Mutations on a Minibinder for a Bacterial Pseudouridine Synthase

The target is a pseudouridine synthase from Katanobacteria.

Target sequence: MTQKVDLIFEDDYILVLNKPSGMVVNISDTSPGETLQNYTQEKLAKELADADKESDFYKRGGLVHRIDKETSGVVVAAKDEETFVSLQVQFKGREVEKEYVALIFGKLDEEKIEISAPIGRSPRNRTKMAIVSDGKEAVTTVEQAEERVVDGEVLSLVRAFPKTGRTHQIRVHLAALNHPIVGDDLYAGKRRSVISRKIFGRLMLHAHKITFTHPKTGERASFEAGLPSEFAA

Starting binder sequence: REERRERRREIRRLRREARREGGVDGEAFELLDRFLELAEEQGAELVFSDAEALMRVLRSNPRLAQREARRQR

Folding the sequences together gives this model.
């Protein structure tokens, strides 16, 4: 298996990586293959050797955030603890701008839709997330970019801008709009999942662009992971 | 088949829950009823765990309860 991590950018303080679809971000007891954290721990071996082993920087191999296993795209890691804490504060303070690209079933009724709906763990299936009234606030803006027809199915390429970072947020919010993501085995339903497997072999969600304040220079910086070939028309 | 039966059960639950949540809000209930009818027709996965959350989303996005043009059928 060749799950390849691409390096988008590196300086003395940060790594920006392009995670492939199907790779888990963090090491855990239930991670059967190599994770993105295995990559960062190897790349930052010297920095981690000098780090406080009780710090989150050390324990997470510098990774300050994550994306779903099946989602591809940008992930940021810090190369020292001070940078790690600075980036973590930005994520918690919602100062990080994120742009995803998704292929969804159907076409949005409007060019731009905002959905604000709280997300929590499904009481009926604890492996799934759901919109629940007592969940955590979640806000996603979605923009129509391109309509396509593939094997008789109307699909759309959309850009998604989550203002919050709840588990499966974009996937659940798009399913709530009745425009689930192509290849989403959890939230698209069986009929659409069967259609997805015939055409595409992955979840069609990509973390395309991330913008944050560089912890040392203080300037806003933006990084992109190019769209995987599966997203091309 | 089993997914379809589960979906119908979820739809009935959400309708019962909406009726129980007090106040007769006929407009909100009609939006919910139409949305669930469309979801059943389309075989959509229901990602709302309670009727209050669904009604909140529908009030902000009433077009979700509107039938789309049938060019895609």
């Amino acid at each position: 298996m060749t799950q390849k991590v691409d390096l988008i950018f590196e300086d003395d303080y940060i790594l920006v990586l392009n995670k492939p679809s199907g790779m888990v971000v963090n090491i855990s007891d239930t991670s059967p293959g190599e994770t993105l954290q295995n990559y960062t721990q190897e790349k930052l071996a010297k920095e981690l050797a000098d780090a406080d082993k009780e710090s989150d920087f050390y324990k997470r191999g510098g990774l300050v955030h994550r994306i779903d296993k099946e989602t591809s795209g940008v992930v940021v890691a810090a190369k020292d603890e001070e940078t790690f804490v600075s980036l973590q504060v930005q994520f918690k303070g919602r100062e990080v701008e994120k742009e995803y690209v998704a292929l969804i079933f159907g076409k949005l009724d409007e060019e731009k839709i905002e959905i604000s709906a709280p997300i929590g763990r499904s009481p009926r299936n604890r492996t799934k997330m759901a919109i629940v009234s007592d969940g955590k606030e979640a806000v996603t803006t979605v923009e129509q970019a391109e309509e396509r027809v593939v094997d008789g199915e109307v699909l759309s390429l959309v850009r998604a801008f989550p203002k919050t970072g709840r588990t499966h947020q974009i996937r659940v919010h798009l399913a709530a709009l009745n425009h689930p993501i192509v290849g989403d085995d959890l939230y698209a339903g069986k009929r659409r999942s069967v259609i997805s497997r015939k055409i595409f072999g992955r979840l069609m969600l990509h973390a395309h662009k991330i913008t944050f304040t560089h912890p040392k220079t203080g300037e806003r910086a933006s990084f992109e992971a190019g769209l995987p070939s599966e997203f091309a028309a | 088949r089993e997914e379809r039966r589960e979906r119908r059960r979820e739809i009935r639950r959400l309708r019962r829950e909406a009726r129980r949540e007090g106040g007769v809000d006929g407009e909100a209930f009609e939006l919910l009823d139409r949305f669930l009818e469309l979801a059943e027709e389309q075989g959509a996965e229901l990602v709302f765990s309670d009727a209050e959350a669904l009604m909140r989303v529908l009030r902000s996005n009433p077009r979700l309860a509107q039938r789309e043009a049938r060019r895609q059928r």

Every structure and every outcome below is computed from modeled complexes of target and binder; nothing here has been measured.

1. Three mutations enter the starting design together, all in the loop after helix 2: glutamate 45 to arginine, valine 47 to asparagine, and aspartate 50 to histidine. Two acidic residues and one nonpolar residue are replaced. How does the modeled complex respond?

Result: A large predicted loss, so the starting design remains the running best. Before the change, binder Glu45 forms a salt bridge with target Lys128 and packs against Tyr187. Val47 shares a backbone-to-backbone hydrogen bond with Ile131 and rests on Val172, Ala175 and Ala176, while Asp50 hydrogen-bonds to Ser133. The model cannot place the triple variant reliably, so its new contacts cannot be read. Arginine facing Lys128 would probably repel it, but the three mutations cannot be separated.

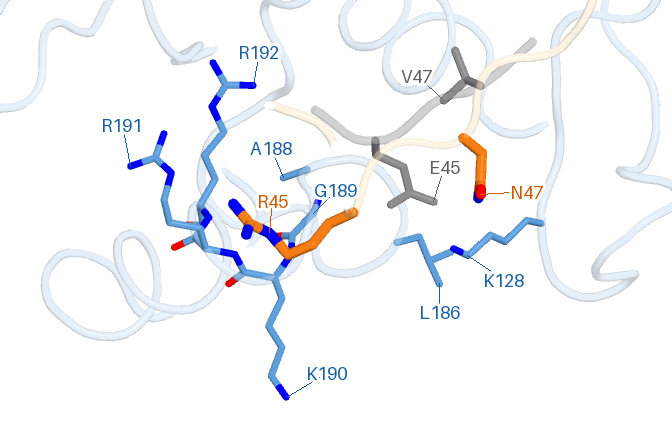
Valine 47 to asparagine and glutamate 45 to arginine, laid onto the earlier design's pose, with the old side chains gray, the new ones orange and target residues including Lys128 and Lys190 blue. These views use one predicted model apiece and draw its polar contacts as dashes; the text goes by what most predictions agree on, which may be fewer bonds.

2. Phenylalanine 48, in the same binder loop, becomes leucine. Both side chains are nonpolar, but leucine is smaller and has no aromatic ring. Is that close enough?

Result: The variant is far less likely to bind, by the model, and is not carried forward. In the running best, Phe48 packs against the target's Ile131 and Ala176. With leucine, no trustworthy placement emerges. Since this is a single mutation, the loss belongs to it, and a plausible reason is that leucine fills less of the space between those two target residues.

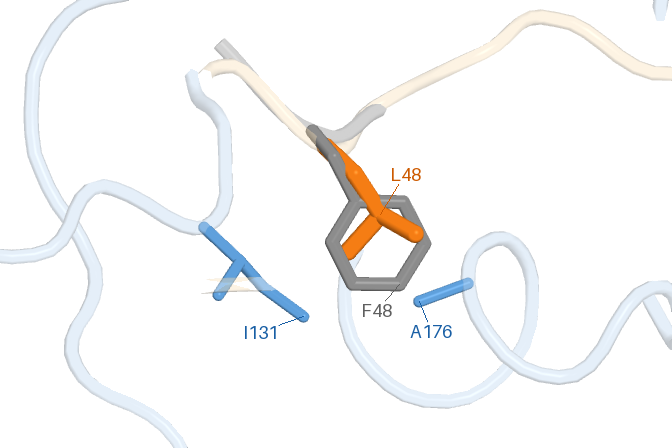
Phenylalanine 48 to leucine, with target residues Ile131 and Ala176.

3. Leucine 64, in the loop after helix 3, becomes alanine, which trims a nonpolar side chain to a single methyl group. What does the shorter side chain do to predicted binding?

Result: A predicted gain, and this variant becomes the running best. Leu64 packs against target Leu177, whereas Ala64 makes only slight contact with it. Other binder residues pick up contacts: Asn61 hydrogen-bonds to the backbone of Glu114, Ser49 packs against Val132, and the backbone of Ala53 hydrogen-bonds to Ser133, though Ala53 no longer packs on that serine. Perhaps the smaller side chain lets its neighbors settle closer.

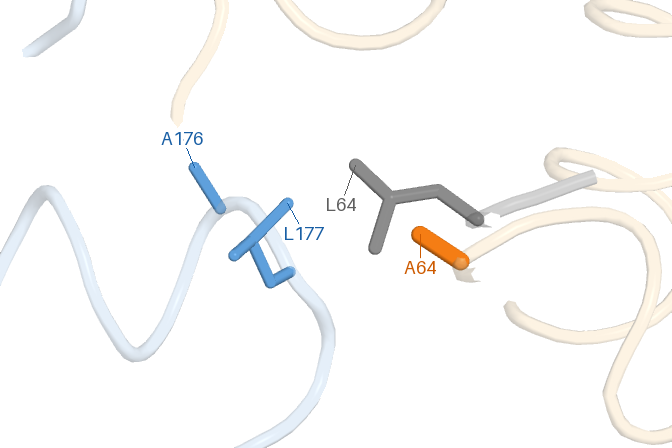
Leucine 64 to alanine, with target residues Ala176 and Leu177.

4. Asparagine 61, in the loop after helix 3, becomes glutamine. The amide group stays the same, and the side chain grows by one carbon. Does the extra length matter?

Result: Predicted binding is weaker, and asparagine stays in the running best. Asn61 hydrogen-bonds to the backbone of target Glu114 and packs against Leu177. Gln61 keeps the packing but loses the hydrogen bond. Elsewhere, Pro62 now packs against Glu110, while Arg63 leaves that residue and the Ala53 backbone gives up its hydrogen bond to Ser133. The longer side chain probably places its amide less well in this version of the binder.

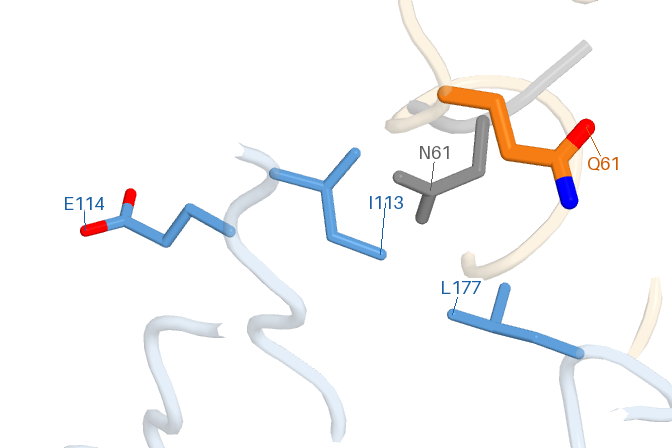
Asparagine 61 to glutamine, with target residues Ile113, Glu114 and Leu177.

5. Two loop mutations arrive together: alanine 44 to methionine, which adds a long nonpolar side chain, and serine 49 to glycine, which removes a side chain altogether. What is their combined effect?

Result: The pair is more likely to bind, by the model, and becomes the running best. Ala44 hardly reaches target Asn178 and Arg192, while Met44 packs against Asn178. Gly49 gives up serine's packing on Pro123 and Val132 and two hydrogen bonds, to Arg124 and to the backbone of Ile131, but keeps the backbone-to-backbone bond with Ile131. Methionine's added surface may help, though nothing here isolates it from the glycine.

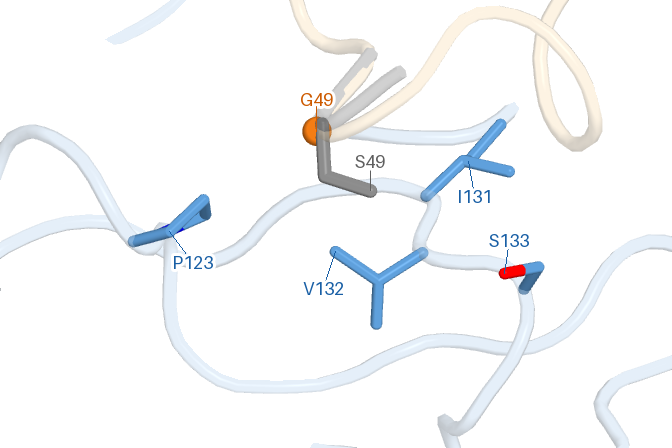
Serine 49 to glycine, with target residues Pro123, Ile131, Val132 and Ser133.

6. Three mutations are made at once: glutamate 3 to arginine and arginine 8 to glutamate, both in helix 1, and alanine 53 to tyrosine in helix 3. Two charges are reversed and one small residue becomes large and aromatic. Does the complex hold?

Result: A large predicted loss; none of the three is kept. In the running best, Glu3 packs against target Lys190 and hydrogen-bonds to its backbone, Arg8 has no steady contact with the target, and Ala53 packs on Ile131 and Val132. The model finds no dependable position for the variant. Arginine near Lys190 would likely be repelled, but a share of the loss may come from the bulk at position 53.

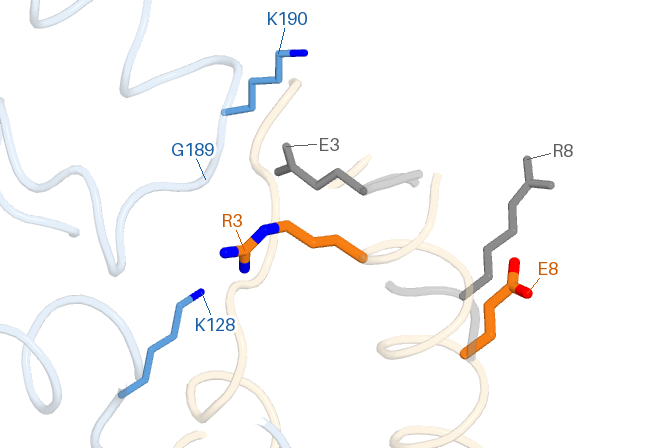
Glutamate 3 to arginine and arginine 8 to glutamate, laid onto the earlier design's pose, with target residues Lys128, Gly189 and Lys190.

7. Valine 47, in the loop after helix 2, becomes isoleucine, a nonpolar side chain just one carbon larger. Is there room for it?

Result: The model predicts a loss, and valine stays. Val47 packs against the target's Val172, Ala175, Ala176 and Tyr187 and pairs backbone to backbone with Ile131. Ile47 keeps all of this except the contact with Tyr187. Further away, binder Arg13 stops packing on Arg124. The extra carbon seems to fit this site slightly less well, although the change in contacts is small.

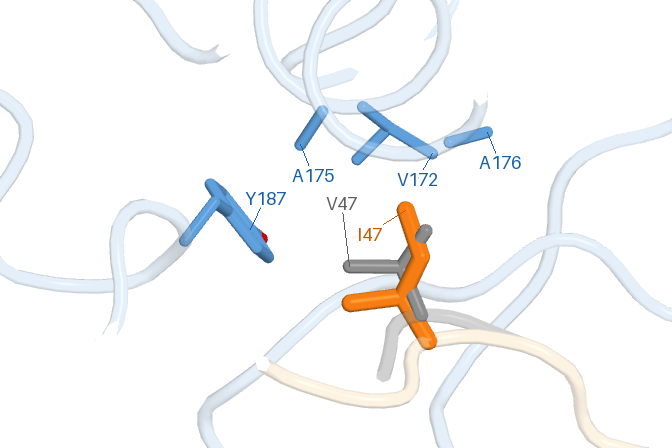
Valine 47 to isoleucine, with target residues Val172, Ala175, Ala176 and Tyr187.

8. Glutamate 17 in helix 1 becomes tryptophan, and arginine 56 in helix 3 becomes tyrosine. Each swaps a charged side chain for an aromatic one. What follows?

Result: Predicted binding is far weaker, and both mutations are dropped. Position 17 has no steady target contact before or after. Arg56 forms a salt bridge with target Glu137 and packs on Pro118, while Tyr56 packs on Ala117 instead. Hydrogen bonds from Glu3 to the Lys190 backbone and from Asn61 to the Glu114 backbone also disappear, though Gln42 gains one to Arg192. The lost salt bridge is a likely contributor, but the pair is not separated.

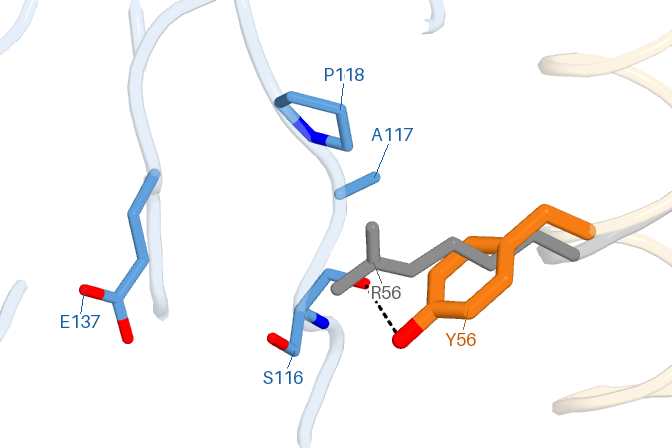
Arginine 56 to tyrosine, with target residues Ser116, Ala117, Pro118 and Glu137.

9. Three mutations come together: aspartate 33 to asparagine and phenylalanine 35 to tyrosine, both in helix 2, and asparagine 61 to glutamine, the same swap as in step 4 but in a changed binder. Does the set help or hurt?

Result: A predicted gain, and all three enter the running best. Position 33 touches nothing on the target either way. Phe35 hardly reaches Ala176, whereas Tyr35 hydrogen-bonds to its backbone, a contact that tyrosine's hydroxyl makes possible. This time Gln61 keeps both the hydrogen bond to the Glu114 backbone and the packing on Leu177. Arg56 stops packing on Pro118. How much each mutation contributes is unknown.

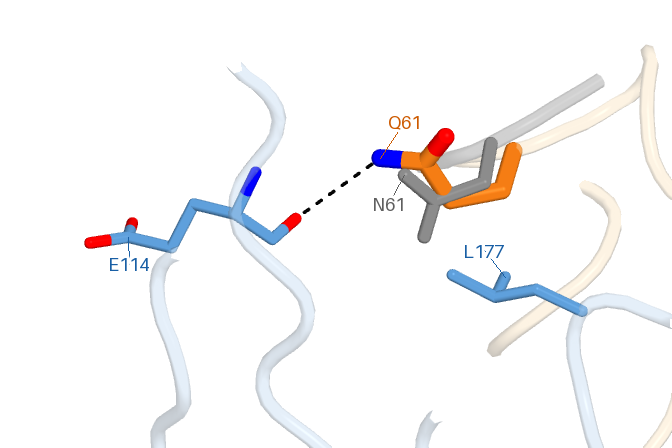
Asparagine 61 to glutamine, with target residues Glu114 and Leu177.

10. Leucine 46, in the loop after helix 2, becomes aspartate, and arginine 63, in the loop after helix 3, becomes asparagine. One mutation adds a negative charge and the other removes a positive one. Where does the balance fall?

Result: The double variant is far less likely to bind, by the model, and is set aside. Leu46 has no steady target contact, while Asp46 gains a salt bridge with Lys128. Arg63 packs on Asp109, but Asn63 only grazes Glu110. The whole pose shifts: Met44 now packs on Pro180 and Ala188, and Glu3 loses its packing and hydrogen bond at Lys190. The new salt bridge apparently does not make up for the displacement.

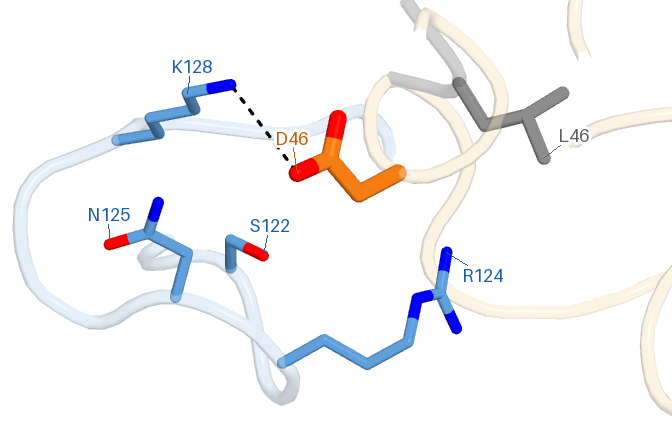
Leucine 46 to aspartate, with target residues Ser122, Arg124, Asn125 and Lys128.

11. Arginine 1, at the very start of the binder, becomes leucine, so a positive charge gives way to a nonpolar side chain. Does the end of the chain matter?

Result: Almost no predicted change, and the running best keeps arginine. Arg1 sits near target Lys190, a pairing of like charges, and Leu1 has no steady contact at all. Relieving that repulsion might be expected to help, but its effect is probably weak at a loose chain end.

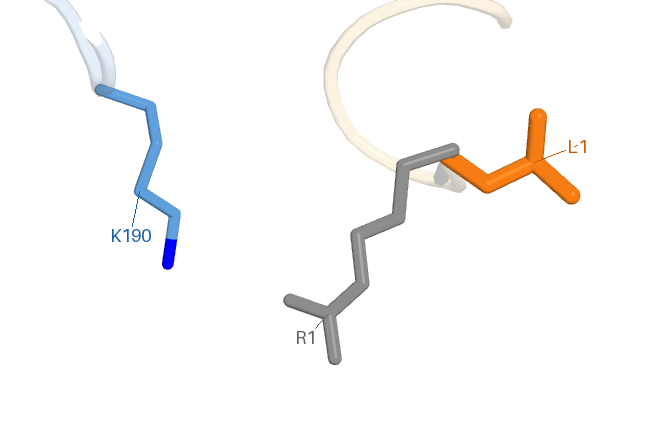
Arginine 1 to leucine, with target residue Lys190.

12. Valine 47 becomes tryptophan, the largest of the natural side chains. Does more surface mean a better fit?

Result: Predicted binding is weaker, and valine is retained. Trp47 reaches more of the target, packing on Lys128, Ala175, Ala176, Leu186 and Tyr187 and hydrogen-bonding to the Tyr187 backbone. It keeps the backbone pairing with Ile131 but leaves Val172. Meanwhile Glu3 loses its hydrogen bond to the Lys190 backbone and Gln42 loses its bond to Asn178. The bulky ring probably gains local contacts at the cost of others.

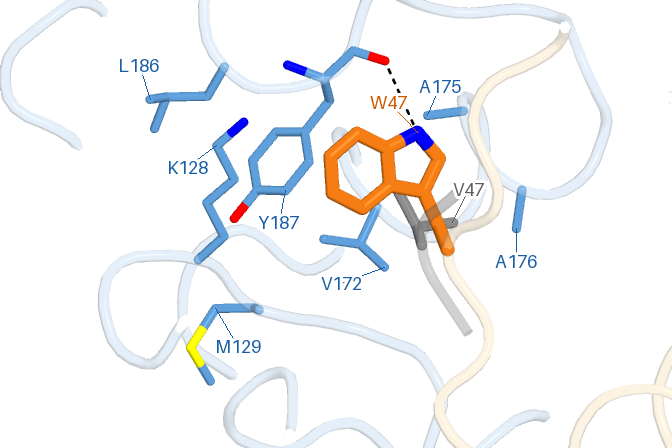
Valine 47 to tryptophan, with target residues Lys128, Met129, Val172, Ala175, Ala176, Leu186 and Tyr187.

13. Glutamate 45, in the loop after helix 2, becomes lysine, reversing the charge at this position. What does the target make of it?

Result: A large predicted loss; the running best is unchanged. Glu45 forms a salt bridge with target Lys128 and packs on Tyr187. Lys45 instead sits near Lys128 with the same charge and packs on Gly189. The pose shifts, and the contacts of Glu3 with Lys190 and of Gln42 with Asn178 are lost. Replacing attraction with repulsion is the likely cause.

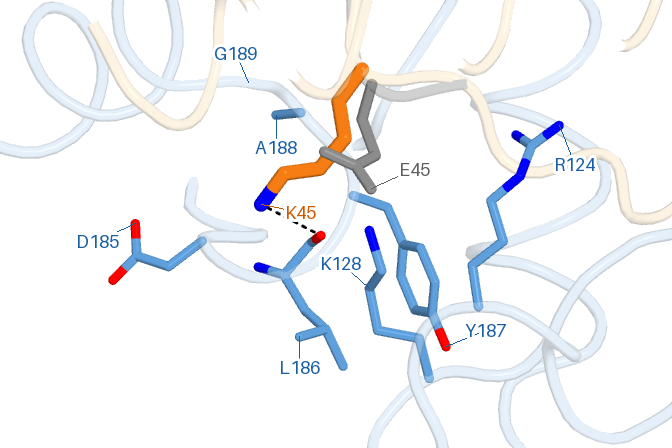
Glutamate 45 to lysine, with target residues including Arg124, Lys128, Tyr187 and Gly189.

14. Valine 47 becomes phenylalanine, and glutamate 68, near the binder's end, becomes glutamine. One adds an aromatic ring, the other removes a charge. How does the pair fare?

Result: The pair is far less likely to bind, by the model, and is rejected. Phe47 keeps the backbone pairing with Ile131 and packs on Ala175 and Tyr187, but loses Val172 and Ala176. Glu68 only grazes Gly106, and Gln68 touches nothing steadily. Arg67 gains a salt bridge with Asp109, while Glu45 no longer packs on Tyr187. The ring may be too large for the spot valine fills, though the two mutations are not separated.

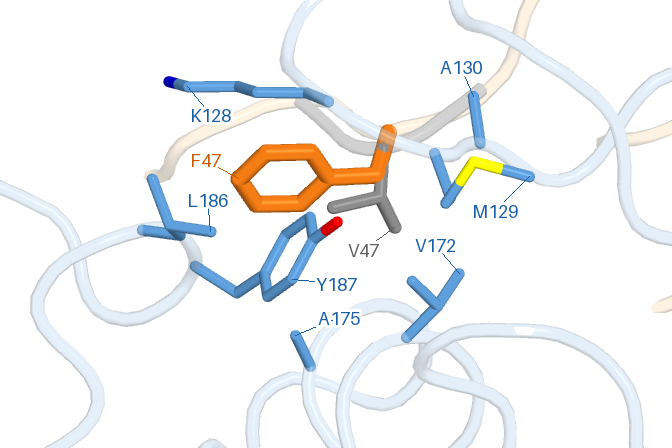
Valine 47 to phenylalanine, with target residues Lys128, Met129, Ala130, Val172, Ala175, Leu186 and Tyr187.

15. Three mutations are combined: glutamate 3 to arginine in helix 1, leucine 46 to aspartate in the loop after helix 2, and alanine 53 to phenylalanine in helix 3. Can the binder absorb them?

Result: A large predicted loss, with nothing carried forward. The running best has Glu3 on Lys190, no steady contact from Leu46, and Ala53 packed on Ile131 and Val132 with its backbone hydrogen-bonded to Ser133. The model gives the variant no reliable placement. Charge repulsion at Lys190 and crowding at position 53 are both plausible, and the result cannot tell them apart.

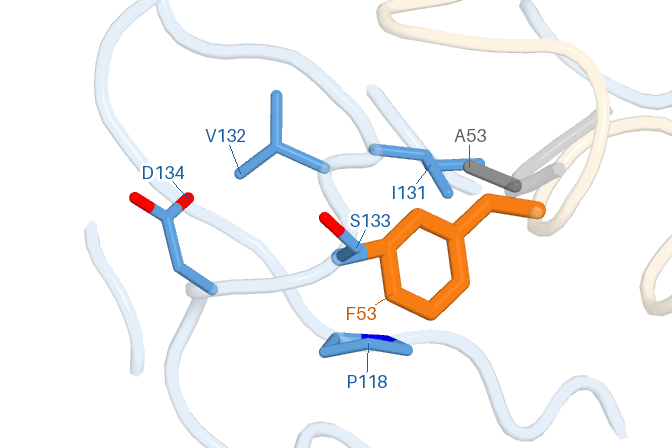
Alanine 53 to phenylalanine, with target residues Pro118, Ile131, Val132, Ser133 and Asp134.

16. Aspartate 50, in the loop just before helix 3, becomes asparagine. The size is nearly identical, but the negative charge is gone. Is the shape enough?

Result: Predicted binding is far weaker, and aspartate stays. Asp50 packs on target Ser133 and hydrogen-bonds to both its side chain and its backbone. With asparagine the model moves the binder to a different pose, where Asn50 only brushes Ser86, Val89, Gln90 and Glu95. The missing charge is the obvious difference, but the contacts do not show why it matters so much.

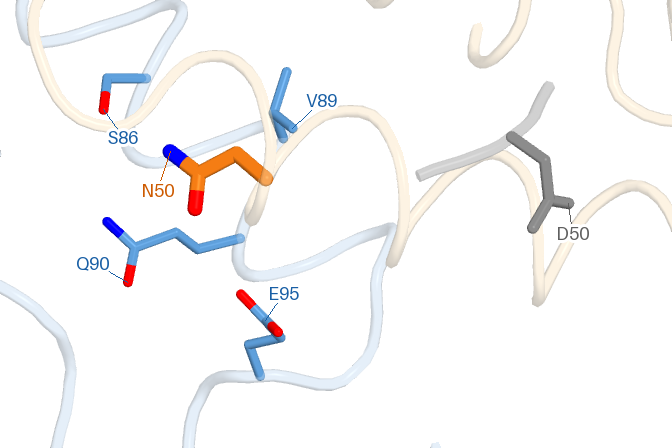
Aspartate 50 to asparagine, with the old binder laid onto the new pose and target residues Ser86, Val89, Gln90 and Glu95.

17. Methionine 44, in the loop after helix 2, becomes glutamate, trading a nonpolar side chain for a negatively charged one. Is the charge useful here?

Result: The model predicts a large loss, so methionine remains. Met44 packs on target Asn178. Glu44 turns to Arg192 instead, packing on it and forming a salt bridge. At the same time Glu3 loses both its packing and its hydrogen bond at Lys190. The new ion pair seems to be worth less than the contacts lost.

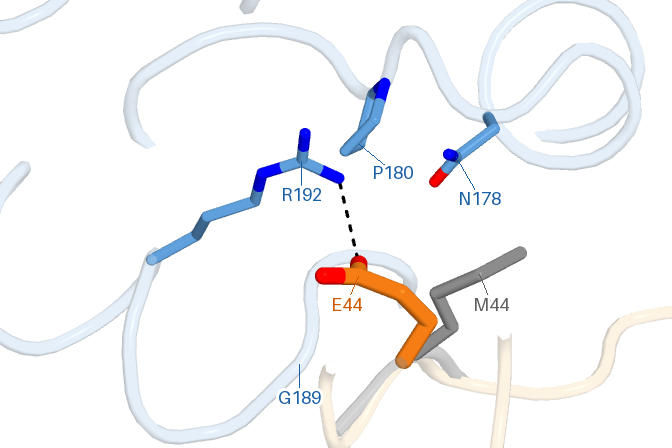
Methionine 44 to glutamate, with target residues Asn178, Pro180, Gly189 and Arg192.

18. Alanine 53, in helix 3, becomes glutamate, a longer and charged side chain. Can this position take it?

Result: A predicted loss, and alanine is kept. Ala53 packs on Ile131 and Val132, and its backbone hydrogen-bonds to Ser133. Glu53 touches more of the target, packing on Pro118, Ile131, Val132 and Ser133, but that backbone bond goes. Val57 also leaves Ile131, and Ala64 leaves Leu177. The larger side chain probably pushes helix 3 away from its close fit.

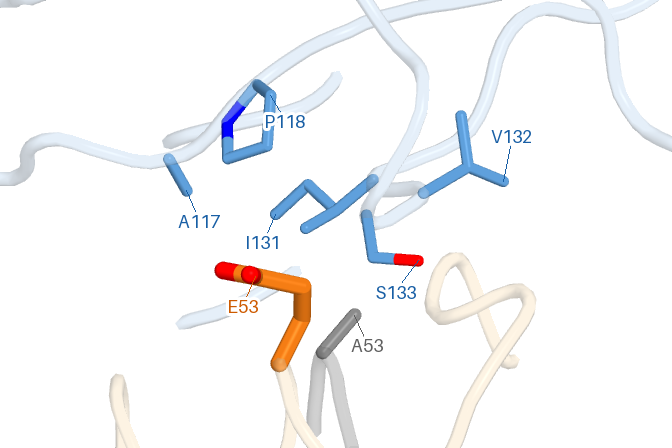
Alanine 53 to glutamate, with target residues Ala117, Pro118, Ile131, Val132 and Ser133.

The overall best is the design from step 9, with a large predicted gain over the start. It carries six mutations: aspartate 33 to asparagine, phenylalanine 35 to tyrosine, alanine 44 to methionine, serine 49 to glycine, asparagine 61 to glutamine, and leucine 64 to alanine.

Final binder sequence: REERRERRREIRRLRREARREGGVDGEAFELLNRYLELAEEQGMELVFGDAEALMRVLRSQPRAAQREARRQR

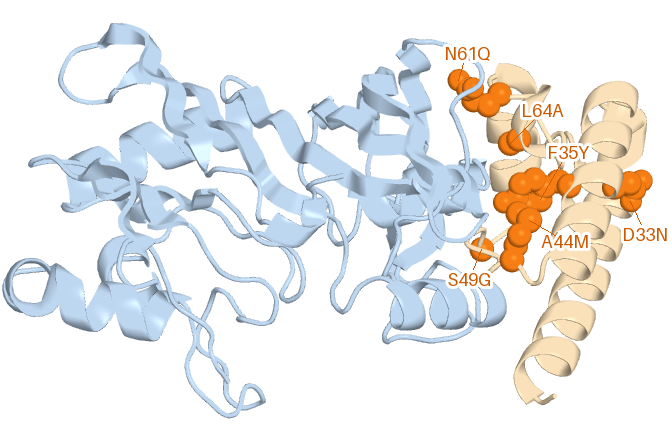
The whole final complex, with the target pale blue, the binder pale orange, and the side chains that differ from the start shown as orange spheres.

What this target wants from a binder

The predictions favor a binder whose loop from position 44 to 50 carries the center of the interface. Position 47 wants valine: isoleucine and tryptophan are each predicted weaker alone, and asparagine and phenylalanine fail in combinations. Position 48 wants phenylalanine, since leucine alone brings a large predicted loss. Position 45 wants a negative charge facing target Lys128, and position 50 wants aspartate at Ser133, where even asparagine is not accepted. Position 44 favors nonpolar methionine over glutamate, although methionine's own gain came alongside glycine 49.

Around this loop, small residues suit helix 3 and the loop after it. Alanine 53 outperforms glutamate, and both aromatic replacements there fail in company with other mutations. Alanine 64 is favored over leucine. Glutamate 3 appears to matter at Lys190, but its reversal was never tested alone. Glutamine 61 depends on its surroundings, being unfavorable in one background and part of a gain in another, and tyrosine 35 offers a promising hydrogen bond whose separate value is unknown.

What to avoid is positive charge near Lys128 and, probably, near Lys190, along with bulk at positions 47 and 53. A new contact is not a gain in itself: several variants add a salt bridge or more packing and are still predicted to bind less well, often as contacts elsewhere disappear.